The starting design is an antibody Fv modelled against the sublancin immunity protein SunI-like PH domain-containing protein from Bacillales. All structures and binding effects described here are computed, not measured.

Target sequence: MVEISVKKIDNNFIIRWQLSKVEIPASEILNVHLDDTYGGDKKAAIRIGLPYGTTDRVVIETKKQTYILFTSNPSAIMKKLSA

Starting design: VH: EVQLVESGGGLVQPGGSLRLSCAASGFKLDSYSMNWVRQAPGKGLEWVGEIRKVLGITTTHYAESVKGRFTISRDDSKNSLYLQMNSLKTEDTAVYYCARITRVTYSERGSLDQYVPWGQGTTVTVSS VL: DIVMTQTPLSLSVTPGQPASISCKSSQSVVTSSGKNYFNWVLQKPGQSPQRLIYEASKRDSGVPDRFSGSGSGTDFTLKISRVEAEDVGVYYCMQTFDPVTFGQGTKLEIK

Structure prediction before any mutation:
Amino acid sequence: MVEISVKKIDNNFIIRWQLSKVEIPASEILNVHLDDTYGGDKKAAIRIGLPYGTTDRVVIETKKQTYILFTSNPSAIMKKLSA
Amino acid sequence: EVQLVESGGGLVQPGGSLRLSCAASGFKLDSYSMNWVRQAPGKGLEWVGEIRKVLGITTTHYAESVKGRFTISRDDSKNSLYLQMNSLKTEDTAVYYCARITRVTYSERGSLDQYVPWGQGTTVTVSS
Amino acid sequence: DIVMTQTPLSLSVTPGQPASISCKSSQSVVTSSGKNYFNWVLQKPGQSPQRLIYEASKRDSGVPDRFSGSGSGTDFTLKISRVEAEDVGVYYCMQTFDPVTFGQGTKLEIK
Repeated sequence: MVEISVKKIDNNFIIRWQLSKVEIPASEILNVHLDDTYGGDKKAAIRIGLPYGTTDRVVIETKKQTYILFTSNPSAIMKKLSA
Repeated sequence: EVQLVESGGGLVQPGGSLRLSCAASGFKLDSYSMNWVRQAPGKGLEWVGEIRKVLGITTTHYAESVKGRFTISRDDSKNSLYLQMNSLKTEDTAVYYCARITRVTYSERGSLDQYVPWGQGTTVTVSS
Repeated sequence: DIVMTQTPLSLSVTPGQPASISCKSSQSVVTSSGKNYFNWVLQKPGQSPQRLIYEASKRDSGVPDRFSGSGSGTDFTLKISRVEAEDVGVYYCMQTFDPVTFGQGTKLEIK
């Protein structure tokens, strides 16, 4: 029901879910991909969204942090991140 | 099918300018990060700079040795990458390669190529 | 910049013998998720560079299994279990963490 919001402001990506907000500079992003494994293997990742057993998760790797976006619609998130 | 072809190299005097081109085929350039790498005669590989696009944001980054003198640009309508080289020095003499070497690219529908071969290179000679 | 230091810089090997190349980075090139932004690249005589190993240990398609990569963070090794004549060239380590830098290269020759 509550969806992850991704917006572009200047050269930054703003990711919101419920009361949480993450701001990621585009220059810090190393890659963005879908992950079909459990996020439990990524010990130091910041997890956003509800980790219910849906399809692939969106992973944003940056120079400092790895973000895992748990979403029911990973294709829509990937499209926003690719556009 | 997937190809990168560099052109525009040549002989130029110190202080001169050249513009290198890189034509991409088999994939859309605007969806990926692209790099210039050079190799001076008898020397190793040296990264020159990159241009990439993330969520419509275009960023560039340059090696300190070329910063302020070189500019990377792209023309998405021609699927081409460019390197504008100004204030050329003899130390800039090298073979210049166009490459996609640094990033796992975004997944787009039907586009999953993980490796793109380097181009053949184009030679720049800076000499009196 | 992250400095990549290769050893040895030159290697002369009898065909069929093993070879090993070391690369050390001045800063860690592994992310918090455990992914190594580290590659091995081969430039054969008269050719453009070609990637052999990505993510420290994964072989690209068409790369023989006699090539193996290992290591994480700052210390990496490329091994060739049995060198063949086609393996001659210059081997570079390359980090793609921030931004891109190469080692000095290791020239592999057959004696």

Numbering is sequential along each chain. Antibody residues are marked heavy or light, and unmarked residues belong to the target.

In CDR-H2, heavy Val54, Leu55 and Ile57 cover a largely hydrophobic target patch comprising Phe13, Ala26, Ile29 and Leu81. Light Ser32, Ser33 and Tyr37 hydrogen-bond to a polar target surface around Asn31, Glu61 and Thr66, while light Asp98 pairs with Lys63. Each design is made from and compared with the reference, the best design so far.

## Design 1

The swaps are heavy Tyr106Phe, light Ser33Gly and light Asp98Gly. The tyrosine grazes Val32 and Ser82, the serine hydrogen-bonds to Glu61, and the aspartate forms the Lys63 salt bridge.

This variant is predicted to bind more weakly than the starting design and is dropped. No reliable pose emerges, but the glycines may cost two polar contacts and loosen their loops.

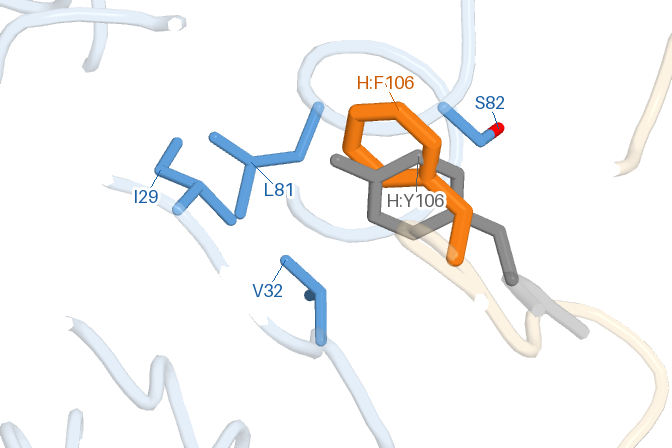
Heavy Tyr106Phe, with the old side chain gray, the new one orange, and target Ile29, Val32, Leu81 and Ser82 blue. In every panel, a dashed line is a polar contact in that particular model; some don't hold up in repeat predictions, and the text doesn't count them.

## Design 2

Heavy Ile57His alters a residue lying against Lys8, Asn11, Phe13 and Ala26. Light Ser32Ile replaces a hydrogen-bond partner of Thr66, and light Phe97Asn a ring resting on Leu30 and Lys63.

Once these swaps are made, the predicted interaction is severely undermined, and the reference stands. The pose is uncertain, although polar groups at packing sites and a lost hydroxyl are plausible causes.

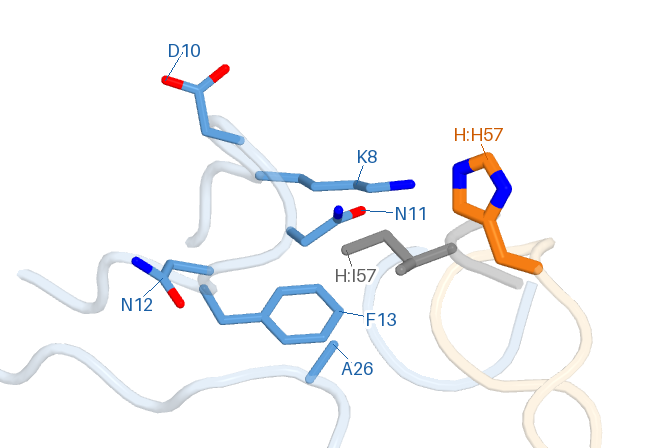
Heavy Ile57His with target Lys8, Asn11, Phe13 and Ala26.

## Design 3

Heavy Val54Ile and Tyr106Gln accompany light Tyr37Ile. The valine touches Ile29 and the heavy tyrosine skims Val32 and Ser82. The light tyrosine covers Leu30 and hydrogen-bonds to Asn31 and Glu61.

The computed effect on binding is strongly unfavorable, so nothing is kept. No dependable geometry is available, but isoleucine cannot supply the light tyrosine's hydrogen bonds, which may contribute.

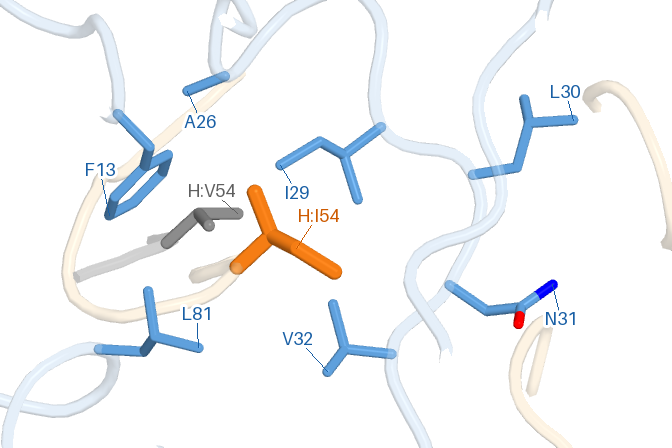
Heavy Val54Ile with target Phe13, Ala26 and Ile29.

## Design 4

This design combines heavy Arg52Lys and Gly110Asp with light Phe97Leu. The arginine hydrogen-bonds to the backbone of Ser27 and Ile29, the glycine has no persistent contact, and the phenylalanine meets Leu30 and Lys63.

The set is predicted to be favorable for binding and becomes the reference. Heavy Lys52 keeps only the Ile29 bond, light Leu97 keeps only Leu30, and heavy Asp110 stays free. However, heavy Thr59 now reaches Ala26, and heavy Tyr106 lies against Asn31 and hydrogen-bonds to His33. The gain may therefore come from the loops settling differently.

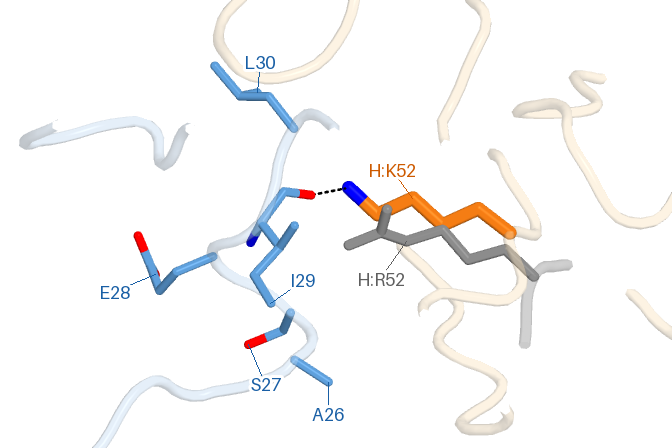
Heavy Arg52Lys with target Ser27, Glu28 and Ile29.

## Design 5

Heavy Leu55His, Thr59Leu and Ser107Gly join light Ser33Arg. The original leucine nestles among Phe13, Val32 and Leu81, and the threonine touches Ala26 and Ser27. The heavy serine brushes Leu34, while the light serine hydrogen-bonds to Glu61.

Following these swaps, predicted binding is greatly impaired, and the set is discarded. Without a trustworthy pose, one can only suggest that histidine is too polar for the patch or arginine too long for the serine's site.

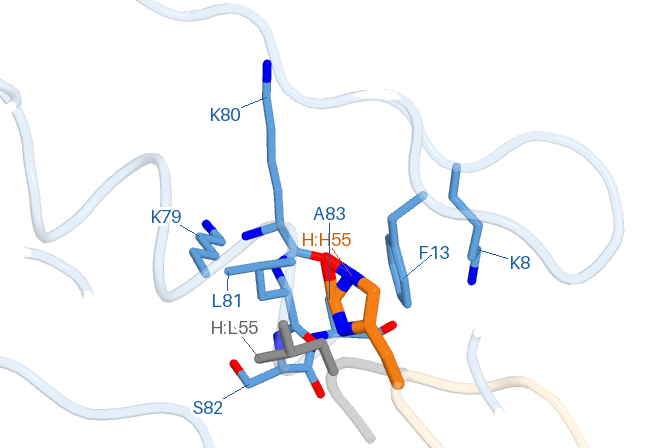
Heavy Leu55His with target Lys8, Phe13 and Leu81.

## Design 6

The swaps are heavy Val54Ile, Gly56Ser and Arg109Ser. The valine contacts Ile29, the glycine just reaches Lys8 and Ser82, and the arginine forms a salt bridge with Asp36.

In the model, this variant seems to bind about as strongly as the reference, which is retained. Heavy Ile54 still meets Ile29, heavy Ser56 hydrogen-bonds to Lys8 and the Ala83 backbone, and heavy Glu108 gains packing against Leu34. These additions may offset losing the salt bridge and the bond from the heavy Leu55 backbone to Lys8.

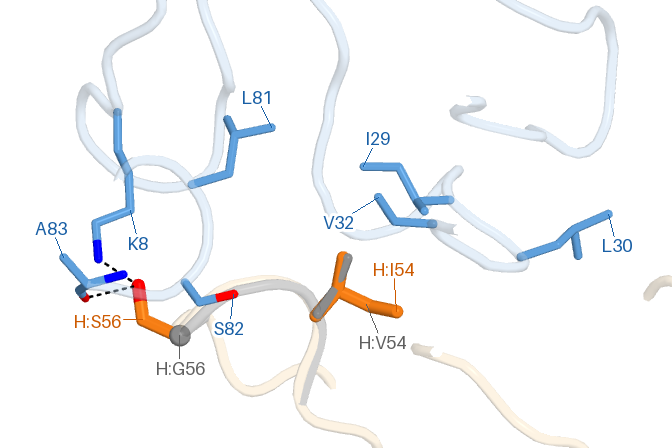
Heavy Val54Ile and Gly56Ser with target Lys8, Ile29 and Ala83.

## Design 7

Heavy Leu55Tyr, Val104Thr and Arg109Val come with light Ser33Ala. The old residues respectively occupy the Phe13 patch, pair backbones with Val32, bridge to Asp36 and hydrogen-bond to Glu61.

The variant is expected to bind far more weakly than the reference and is set aside. Its placement is unresolved. Burying a tyrosine hydroxyl in the patch could add to the cost of removing two polar contacts.

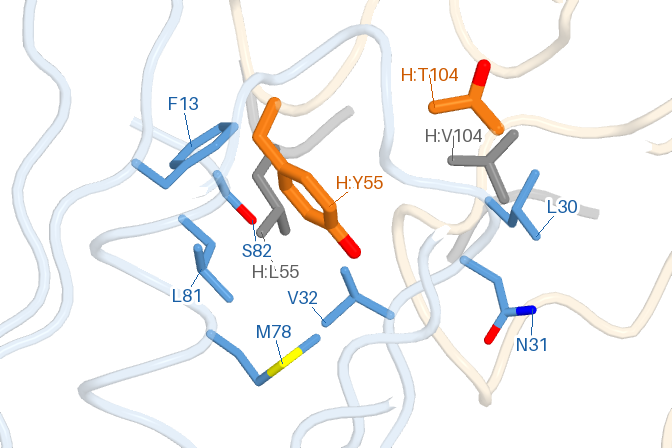
Heavy Leu55Tyr and Val104Thr with target Phe13, Val32 and Leu81.

## Design 8

Heavy Leu55Tyr and Ile57Trp enlarge two residues that share Phe13. Light Ser32Ile replaces a serine hydrogen-bonded to Thr66 and the Ala44 backbone.

With these swaps made, the modelled interaction is sharply weakened, and none is carried forward. No convincing pose is found, but the two large rings may crowd Phe13, and isoleucine lacks the serine's hydroxyl.

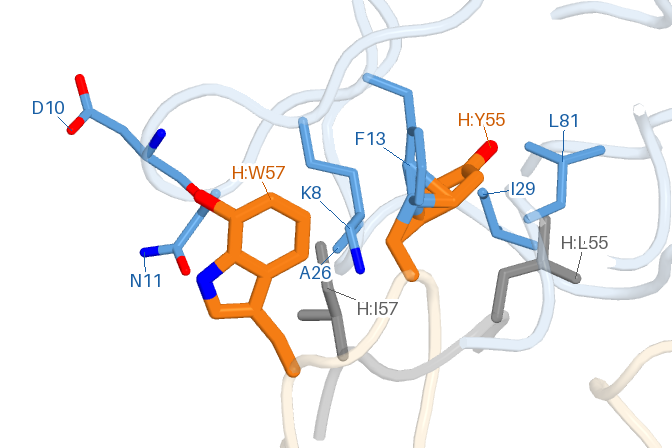
Heavy Leu55Tyr and Ile57Trp with target Lys8, Phe13, Ala26 and Leu81.

## Design 9

Heavy Val54Trp, Leu55Met and Ile57Phe change the three aliphatic residues covering Phe13, Ala26, Ile29 and Leu81. Light Thr31Lys replaces a hydrogen-bond partner of Glu61.

The predicted effect on binding is highly unfavorable, leaving the reference in place. Overfilling the patch is a reasonable guess, though there is no reliable pose to confirm it.

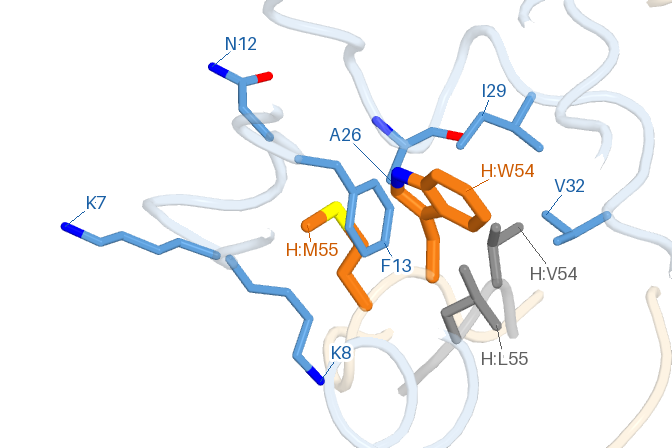
Heavy Val54Trp and Leu55Met, laid onto the earlier design's pose, with target Phe13, Ala26, Ile29 and Val32.

## Design 10

Heavy Leu55Arg and Tyr106Arg accompany light Leu97Gly. The heavy leucine sits in the Phe13 patch and the light leucine on Leu30. The tyrosine contacts Asn31 and His33 and pairs backbones with Val32 and Leu34.

The combination is computed to be very unfavorable for binding and is dropped. The geometry is undetermined, but placing a charge among hydrophobic side chains is probably costly, as may be uncovering Leu30.

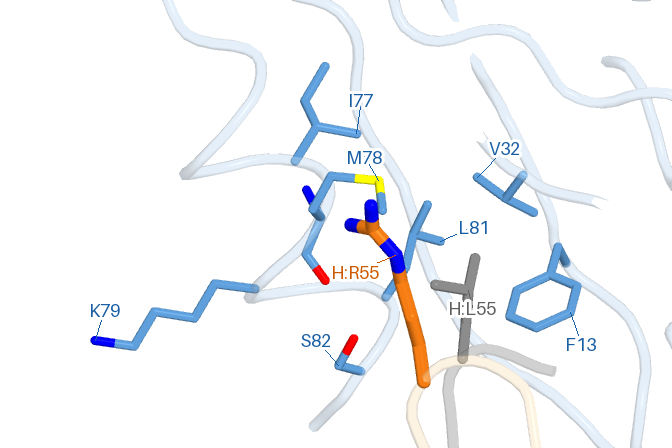
Heavy Leu55Arg, laid onto the earlier design's pose, with target Phe13, Val32, Met78 and Leu81.

## Design 11

Heavy Leu55Phe, Val104Ser and Tyr106Ser join light Leu97Ile. The heavy leucine touches Phe13, Val32 and Leu81, the valine and tyrosine line the Val32 strand, and the light leucine meets Leu30.

After these swaps, the complex shows impaired predicted binding, and the reference holds. Heavy Phe55 adds Met78, while heavy Ser104 and light Ile97 preserve their predecessors' contacts. Heavy Ser106 keeps only the Val32 backbone bond, and heavy Glu108 loses its bonds to His33 and Leu34. A looser hold on this strand may outweigh the fuller patch.

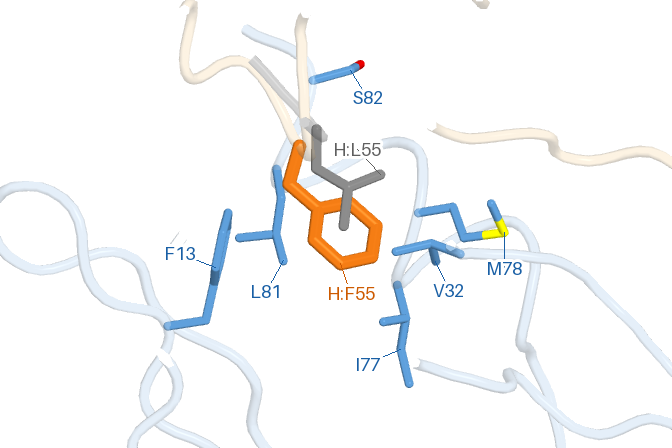
Heavy Leu55Phe with target Phe13, Val32, Met78 and Leu81.

## Design 12

Heavy Asp30Ser and Thr58Ile alter residues without lasting target contacts. Heavy Tyr106Asn replaces the ring against Asn31 and His33, and light Ser33Ala the serine bonded to Glu61.

The modelled variant appears to bind much less strongly than the reference and is not kept. Its pose is unclear, but the missing ring and hydroxyl are the likelier causes.

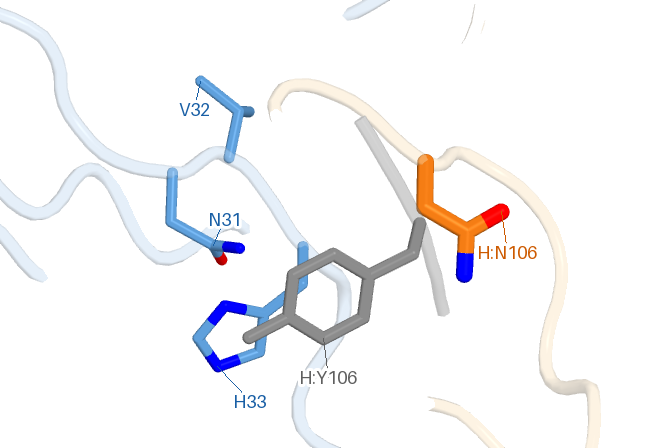
Heavy Tyr106Asn with target Asn31, Val32 and His33.

## Design 13

The swaps are heavy Ser33Ala, Leu55Phe, Val104Pro and Thr105Ile. The serine has no stable contact, the leucine occupies the Phe13 patch, the valine pairs backbones with Val32, and the threonine grazes Val32 and Met78.

This variant is expected to bind far more strongly than the reference and replaces it. Heavy Phe55 adds Met78 and Ser82 to the leucine's contacts. The heavy Pro104 backbone bonds to Asn31, heavy Ile105 pairs backbones with Val32, and heavy Ala33 remains free. Heavy Tyr106 leaves Asn31 and His33 to lie against Val32 and Met78. Since heavy Phe55 also occurs in design 11, the gain probably depends on the rearranged CDR-H3, although no swap is isolated.

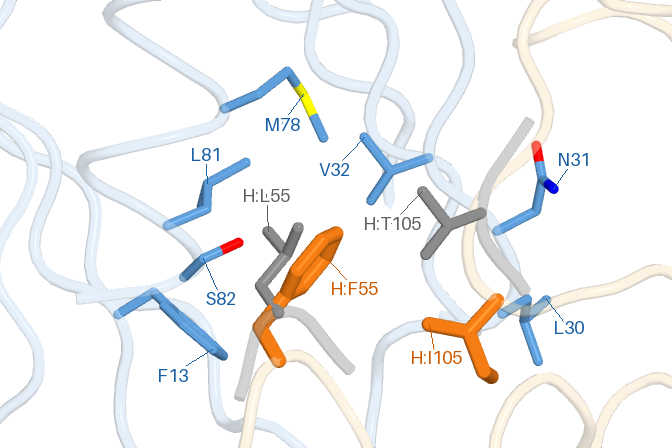
Heavy Leu55Phe and Thr105Ile with target Phe13, Val32, Met78 and Leu81.

## Design 14

Heavy Arg103Glu, Tyr106Phe and Ser107Asp come with light Leu97Ile. The arginine and serine both hydrogen-bond to Asn31, and the serine also pairs backbones with Val32. The tyrosine covers Val32 and Met78, and the leucine now touches Lys63.

Once the swaps are introduced, predicted binding is greatly undermined, and they are discarded. Heavy Glu103 merely brushes Leu30. Heavy Asp107 contacts Asn31 and His33 but loses the backbone pairing. Heavy Phe106 adds Leu81 and Ser82, while heavy Phe55 loses Met78 and Ser82. The new acids may disturb the strand contacts, and the rings may compete for space.

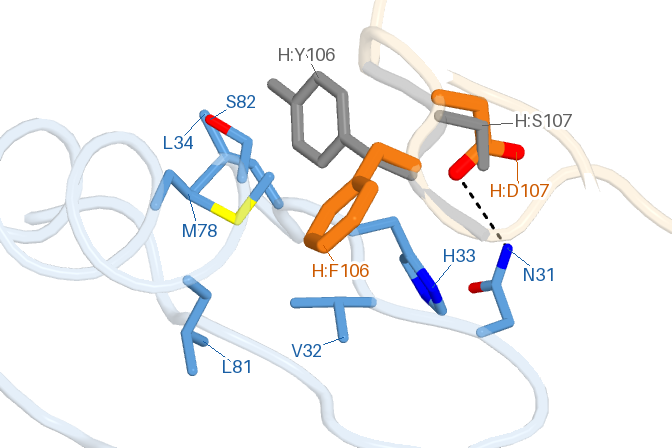
Heavy Tyr106Phe and Ser107Asp with target Asn31, Val32, His33 and Met78.

## Design 15

Heavy Tyr106Phe, Ser107Val and Arg109Lys accompany light Ser32Tyr. The old heavy residues respectively cover Val32 and Met78, bond to Asn31 and Val32, and bridge to Asp36. The light serine touches Ala44 and hydrogen-bonds to Thr66.

The computed effect on binding is unfavorable, and the reference stays. Heavy Phe106 and Val107 gain contacts with target Leu34, and light Tyr32 lies across Ala44, Lys64 and Gln65. However, the swapped positions lose their Asn31 and Thr66 hydrogen bonds and the Asp36 salt bridge. The added contacts apparently do not compensate.

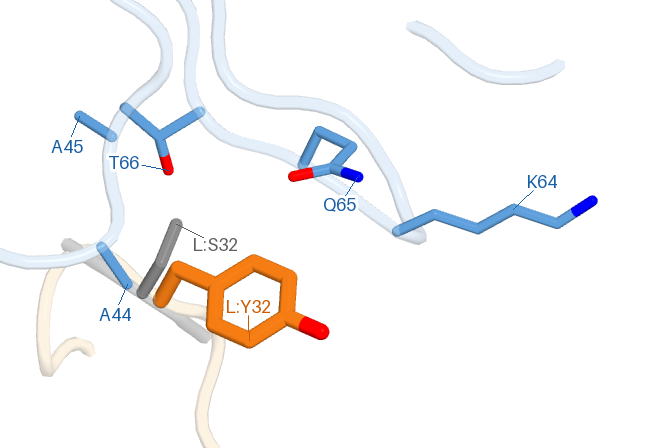
Light Ser32Tyr with target Ala44, Lys64, Gln65 and Thr66.

## The resulting interface

Design 13 is the best overall, with predicted binding far stronger than at the start and an interface modelled with moderate confidence. It carries heavy Ser33Ala, Arg52Lys, Leu55Phe, Val104Pro, Thr105Ile and Gly110Asp, plus light Phe97Leu.

Final design: VH: EVQLVESGGGLVQPGGSLRLSCAASGFKLDSYAMNWVRQAPGKGLEWVGEIKKVFGITTTHYAESVKGRFTISRDDSKNSLYLQMNSLKTEDTAVYYCARITRPIYSERDSLDQYVPWGQGTTVTVSS VL: DIVMTQTPLSLSVTPGQPASISCKSSQSVVTSSGKNYFNWVLQKPGQSPQRLIYEASKRDSGVPDRFSGSGSGTDFTLKISRVEAEDVGVYYCMQTLDPVTFGQGTKLEIK

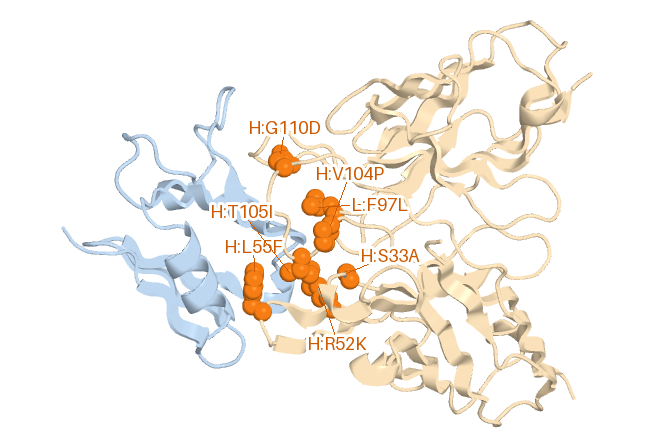
The whole final complex, with the target pale blue, the binder pale orange and side chains that differ from the start as orange spheres.

The predictions favor hydrophobic coverage of the Phe13 patch, with compact aliphatic residues at heavy 54 and 57 and phenylalanine at heavy 55. That ring is favored alongside heavy Pro104 and Ile105, in a CDR-H3 that pairs backbones with target Val32 and Leu34 and rests heavy Tyr106 on Met78.

Around this core, the favored contacts are mostly polar. Heavy Lys52 bonds to the Ser27 and Ile29 backbone, heavy Arg103 and Ser107 to target Asn31, and light Ser32 and Ser33 to target Thr66 and Glu61. Light Asp98 pairs with Lys63, and light Tyr37 covers Leu30. The salt bridge from heavy Arg109 appears replaceable when other contacts compensate.

Although every swap is assessed in combination, the predictions argue against polar or charged side chains at heavy 55, bulky rings at heavy 54 and 57, acids at heavy 103 and 107, and replacing the serines at light 32 and 33.